# A nanobody on the strands of a FimD/PapC domain

Let's begin with the surface our nanobody covered: a patch of beta strands and neighboring loops, with hydrophobic side chains set among polar and charged ones. It belongs to a FimD/PapC C-terminal domain-containing protein from Morganellaceae.

Here is the target, possibly just one domain of that protein: MLKGEKAFAIIRLADNSYPPFGSIISNAKGRELGIISDDGFAWLTGINPNEEIRVSWGAEQQCVAKLPNKIEPSNKILLLCEK

And here is the starting nanobody: QVQLQESGGGLVQAGGSLRLSCAASGSTSSIIFTGWYRQAPGKEREFVAGIYVSGKIYYADSVKGRFTISRDNAKNTVYLQMNSLKPEDTAVYYCAVFAPIDDDDDDDDDGFTIYWGQGTQVTVSS

Every structure and outcome here came from computed predictions, and none was measured. Residues are numbered sequentially along each chain, without an antibody numbering scheme.

At the start, the binder's Phe33, Phe47, Tyr52 and Tyr58 gathered around target Phe21. Its long CDR3 loop laid Phe98 and Ile114 against target Ile35, and its framework reached target Gly22, Ile24 and Glu32.

## CDR3 and CDR2 across the strands

The first mutant, I114F in CDR3, brought no real gain or loss in predicted binding. The ring touched target Ile24, Glu32 and Ile35, just as isoleucine had, so the extra bulk found no new partner. The starting design stayed.

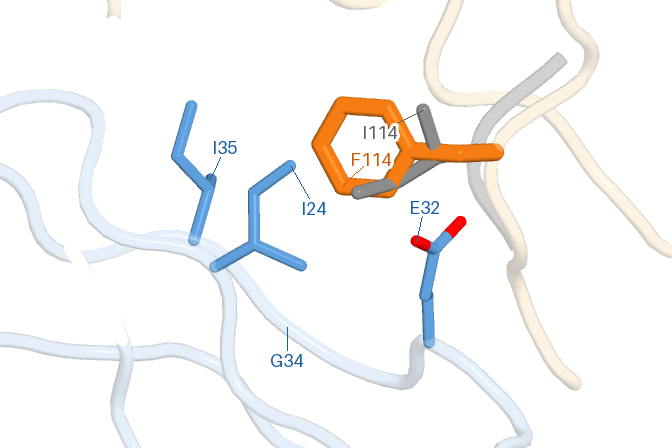
I114F beside target Ile24, Glu32 and Ile35, with the old side chain gray, the new one orange and target residues blue. The close-ups each come from a single predicted structure, whose polar contacts are dashed; a bond that most other predictions lack is treated as absent in the text.

After Y58D, D106Y and D110A, the modelled interface was plausibly more stable, and this became the best design so far. In CDR2, Asp58 kept tyrosine's contact with target Phe21 but lost its hydrogen bond to target Asp38. In CDR3, position 106 had no steady partner before or after, while position 110 went from grazing target Lys6 to a backbone hydrogen bond with target Arg31. Thinning that loop's negative charge may have helped, but no single mutation can take the credit.

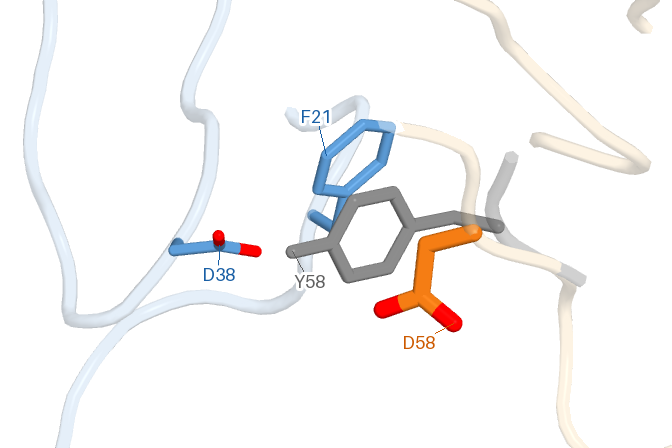
Y58D beside target Phe21 and Asp38.

F112Y, in CDR3, probably impaired binding, according to the prediction, and was set aside. Either residue lay against target Thr45 and bonded to it through the backbone. Some polar contacts shifted in the binder's framework, but nothing clearly explained the loss.

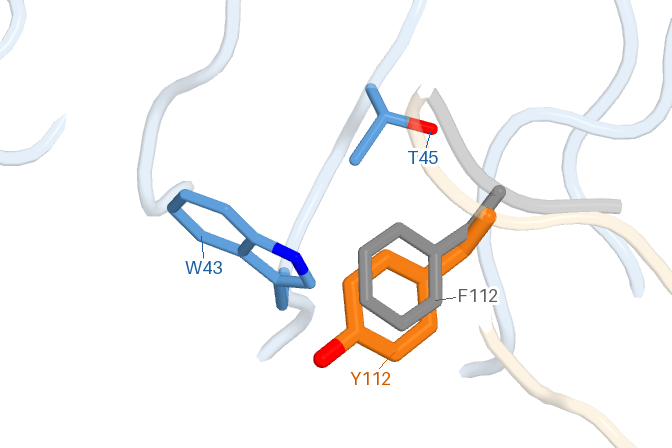
F112Y beside target Trp43 and Thr45.

The mutant carrying F33V, D108A and T113Y was dropped, with far worse predicted binding and no reliable placement on the target. Previously, CDR1's Phe33 had covered target Phe21 and Ile35, the binder's Asp108 backbone had bonded to target Lys6, and its Thr113 had brushed target Glu32. Valine may have been too short to replace the ring, though either CDR3 mutation could also have been responsible.

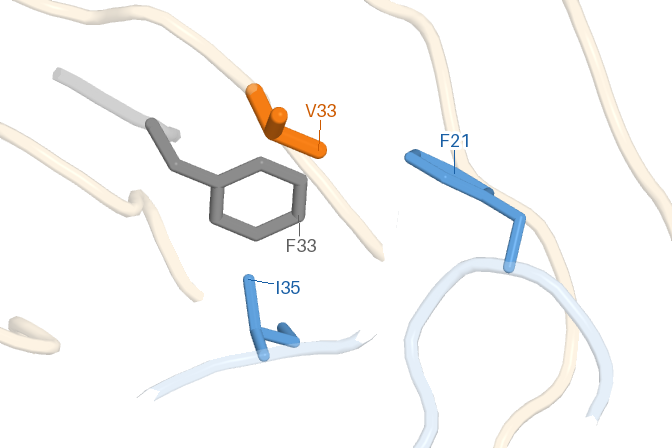
F33V beside target Phe21 and Ile35.

With Y52F, K56Q and F112Y, the computed interface was plausibly more stable, and all three were carried forward. Binder position 52 lost its hydroxyl and its hydrogen bond to the backbone of target Ile35, and made nonpolar contact with that residue instead. Position 56 traded a salt bridge with target Asp38 for a hydrogen bond to target Ser37. The binder's Tyr112 gave up the backbone bond to target Thr45 but spread across target Lys6, Trp43 and Thr45. Remember that F112Y alone had hurt: either the CDR2 mutations outweighed it, or they changed its setting.

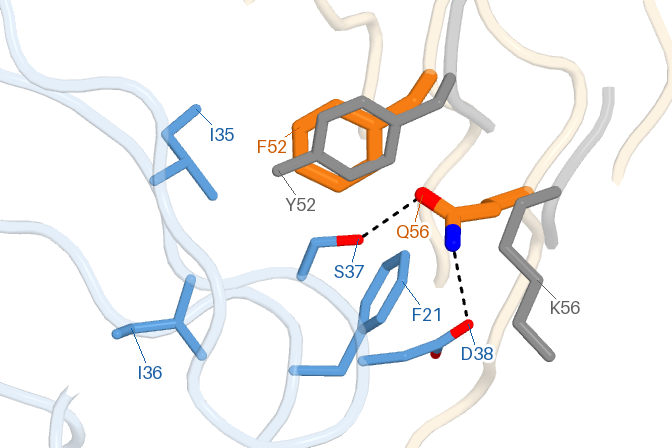
Y52F and K56Q beside target Phe21, Ile35, Ser37 and Asp38.

## CDR3 near the target's N-terminal segment

A110G probably made no difference to predicted binding, so alanine stayed. Both residues only skimmed target Lys6, which suggests the methyl group was doing little.

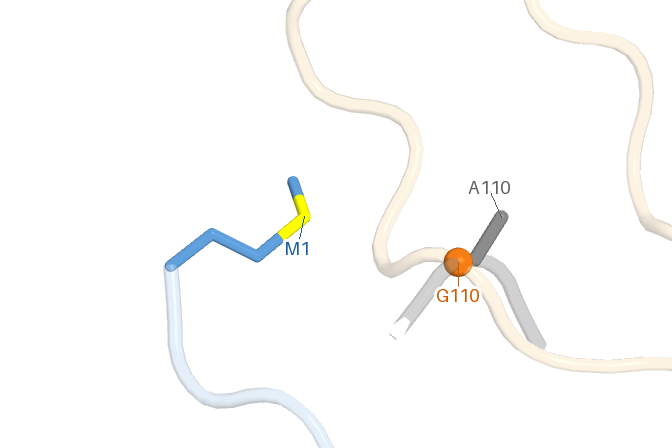
A110G with target Met1.

The D58N, D109P and Y112W mutant was predicted to bind far worse and was discarded. The binder's Asn58 still touched target Phe21 and removed a like charge near target Asp38, while position 109 remained peripheral. Its Trp112 kept target Thr45 and gained a backbone bond to target Arg31, but lost tyrosine's contacts with target Lys6 and Trp43. The larger ring, or proline's restricted backbone, may have suited the loop poorly.

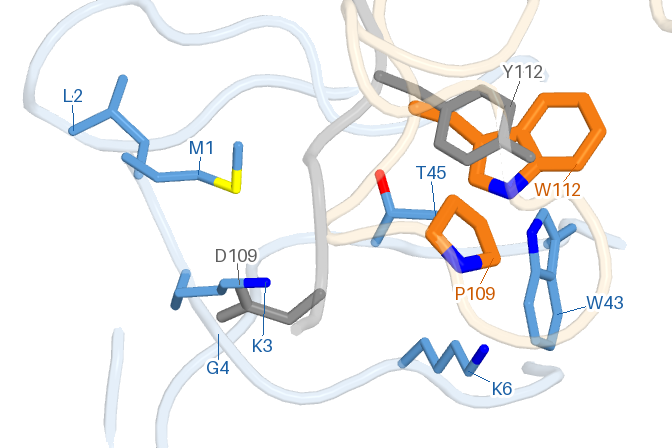
Y112W and D109P with target Met1 through Gly4, Lys6, Trp43 and Thr45.

## CDR2 around target Phe21

After G50F, F52Y and G111Y, the predicted interface was plausibly far less stable, and the mutant was left behind without a trustworthy bound structure. The binder's Gly50 and Gly111 had only just reached target Phe21 and Arg31, respectively, and its Phe52 had rested on target Phe21, Ile35 and Ser37. Tyrosine at 52 had been accommodated earlier, so crowding from rings in place of glycines seems the likelier cause.

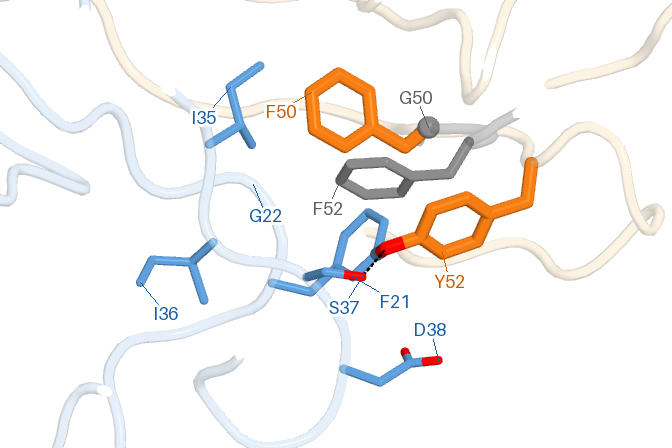
F52Y and G50F beside target Phe21, Gly22 and Ile35 through Asp38.

I57T probably impaired binding severely, going by the computation, and was not kept. Isoleucine had made only glancing contact with target Phe21, yet the mutant could not be placed with confidence. The contacts don't explain this; perhaps isoleucine supported the shape of CDR2.

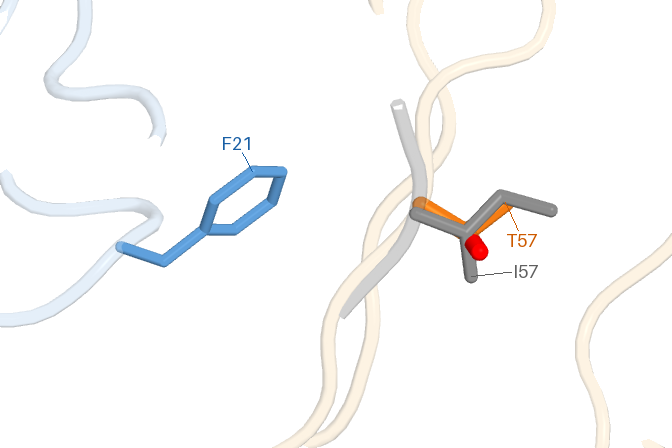
I57T beside target Phe21.

The mutant with G50I, F98L and T113H was dropped, its expected binding far worse. The nanobody sat differently: position 50 moved from the edge of target Phe21 to target Trp43, and position 98 left target Leu33, Gly34 and Ile35 for target Phe8. Its His113 lacked threonine's hydrogen bond to target Glu32 and found no steady replacement. Any of these mutations could have driven the shift.

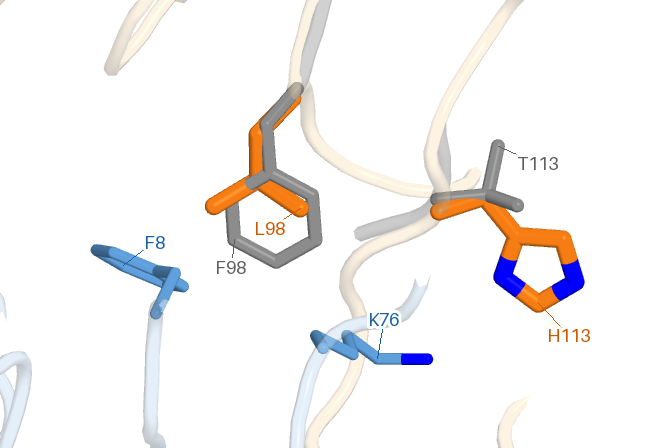
F98L and T113H with target Phe8 and Lys76, the old binder laid onto the new pose.

## CDR3, from its acidic stretch to its base

With D105E, the modelled interface was plausibly as stable as before, and aspartate stayed. Neither acid held a steady contact with the target, and contacts gained elsewhere brought no clear benefit.

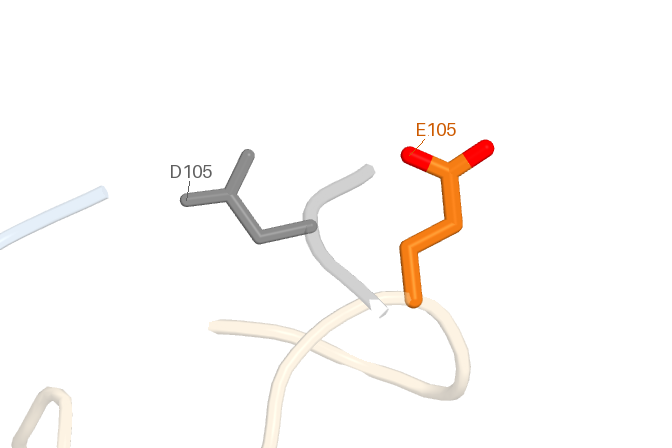
D105E, with the old binder laid onto the new pose and no target residue close enough to draw.

F98A, T113I and I114S together probably weakened predicted binding a great deal, and were rejected. No dependable complex emerged. The binder's Phe98 and Ile114 had between them covered target Ile24 and Glu32 through Ile35, and its Thr113 had hydrogen-bonded to target Glu32. Shrinking those hydrophobic side chains while removing threonine's hydroxyl may have left too little to hold this stretch.

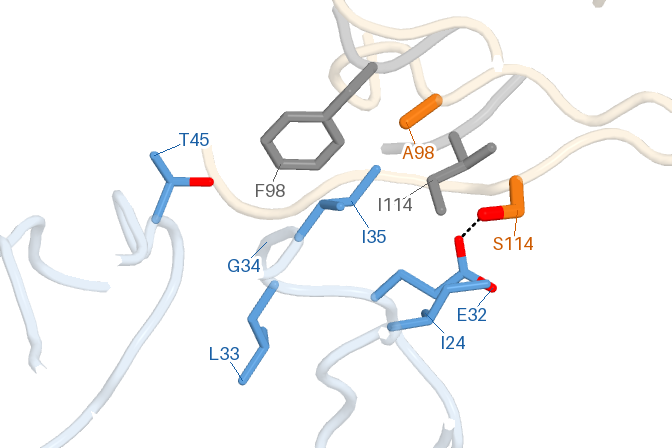
I114S and F98A beside target Ile24, Glu32 through Ile35, and Thr45.

The F33H, D105F and I114L mutant was dropped too, with far worse computed binding and an uncertain position on the target. The binder's Phe33 and Ile114 had both met target Ile35, whereas its Asp105 had no steady partner. A more polar ring and a differently branched side chain might have disturbed that packing, but we can't separate them from D105F.

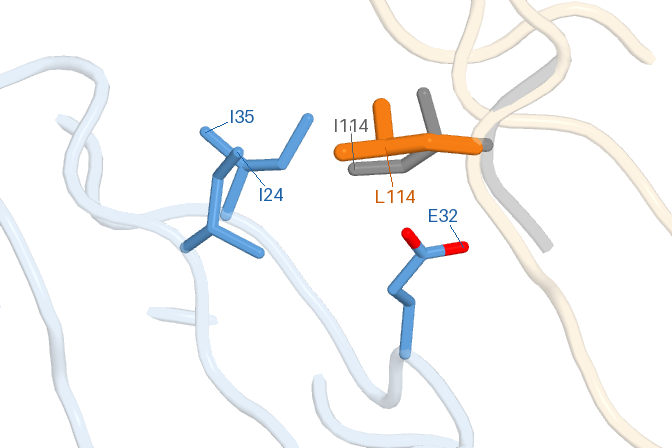
I114L beside target Ile24, Glu32 and Ile35, with the mutant laid onto the earlier design's pose.

After F98W, the predicted interface was plausibly less stable, so phenylalanine stayed. Tryptophan kept target Leu33, Gly34 and Ile35 and also reached target Glu32. Touching more didn't help, perhaps because the bulky, rigid ring fitted awkwardly against the strand.

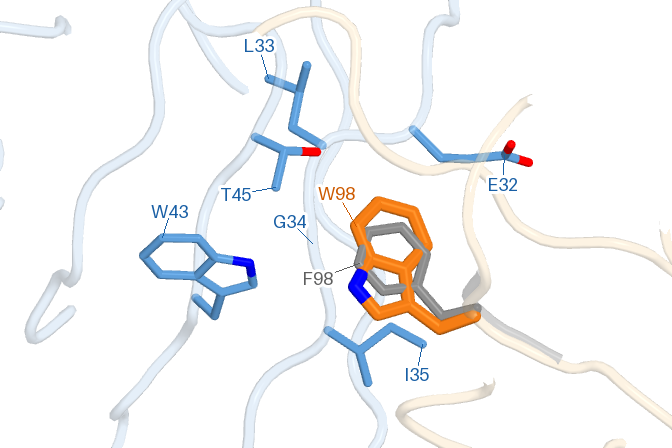
F98W beside target Glu32 through Ile35, Trp43 and Thr45.

F98M probably improved binding, by the prediction, and gave a new best design so far. Methionine let go of target Leu33 while keeping target Gly34 and Ile35. Nearby, backbone hydrogen bonds formed from the binder's Ala110 to target Arg31, and from its Tyr112 to target Arg31 and Thr45, although its Thr113 lost a bond to target Glu32. A slim, flexible side chain may have let the loop settle more closely.

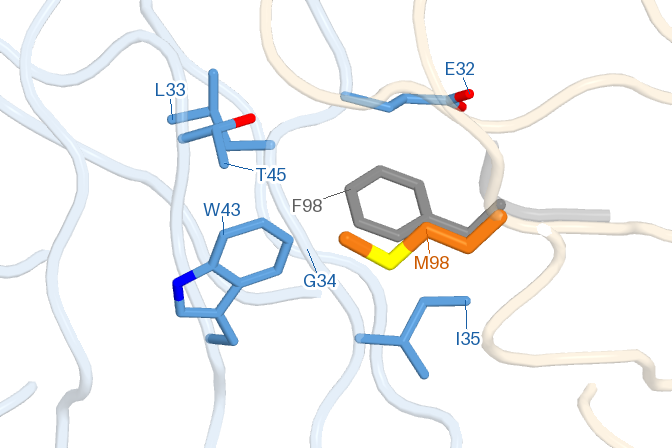
F98M beside target Glu32 through Ile35, Trp43 and Thr45.

## CDR2 beside target Ser37

The F52E mutant was predicted to bind far worse and was dropped. Phenylalanine had lain across target Phe21, Ile35, Ile36 and Ser37. Glutamate kept target Phe21 and hydrogen-bonded to target Ser37, but lost the isoleucines, and CDR3 shed hydrogen bonds as well. Presumably the new bond could not repay the lost packing and an added negative charge near target Asp38.

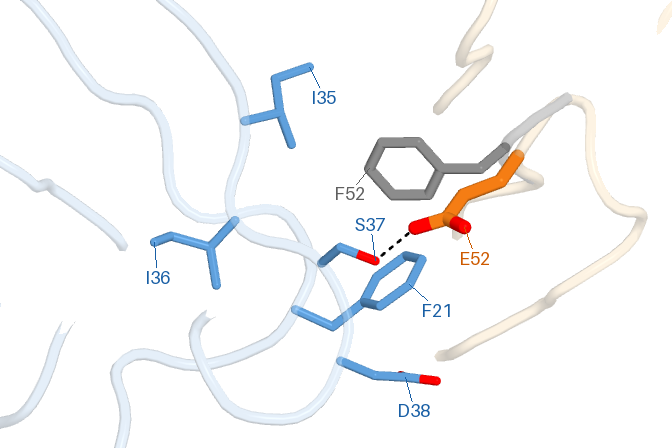
F52E beside target Phe21 and Ile35 through Asp38.

## The interface as a whole

The best design overall was the F98M mutant, which also carried Y52F, K56Q, Y58D, D106Y, D110A and F112Y. Its interface was confidently modelled, and its predicted binding was far better than the starting nanobody's.

Here is its sequence: QVQLQESGGGLVQAGGSLRLSCAASGSTSSIIFTGWYRQAPGKEREFVAGIFVSGQIDYADSVKGRFTISRDNAKNTVYLQMNSLKPEDTAVYYCAVMAPIDDDDYDDDAGYTIYWGQGTQVTVSS

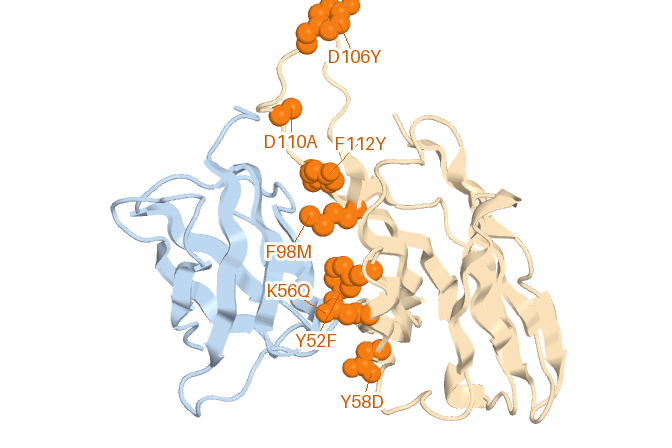
The whole final complex, with the target pale blue, the binder pale orange and side chains that differ from the start as orange spheres.

So what did this target want? The predictions favored hydrophobic cover for target Phe21, Ile24 and Ile35. On the binder, that meant an uncharged aromatic ring at 52, and flexible methionine ahead of phenylalanine or tryptophan at 98. Position 114 took isoleucine or phenylalanine about equally well. The binder's Phe33 and framework Tyr37, Phe47 and Trp116 completed the cover, though none was tested alone. Around it, the binder's Ala110, Tyr112 and Thr113 made backbone-mediated hydrogen bonds with target Arg31, Thr45 and Glu32.

The predictions argued against glutamate at binder position 52, threonine at 57 and tryptophan at 98. Less certainly, because those mutations came in groups, they also argued against enlarging the binder's Gly50, replacing its Phe33, or cutting its positions 98 and 114 down to small side chains.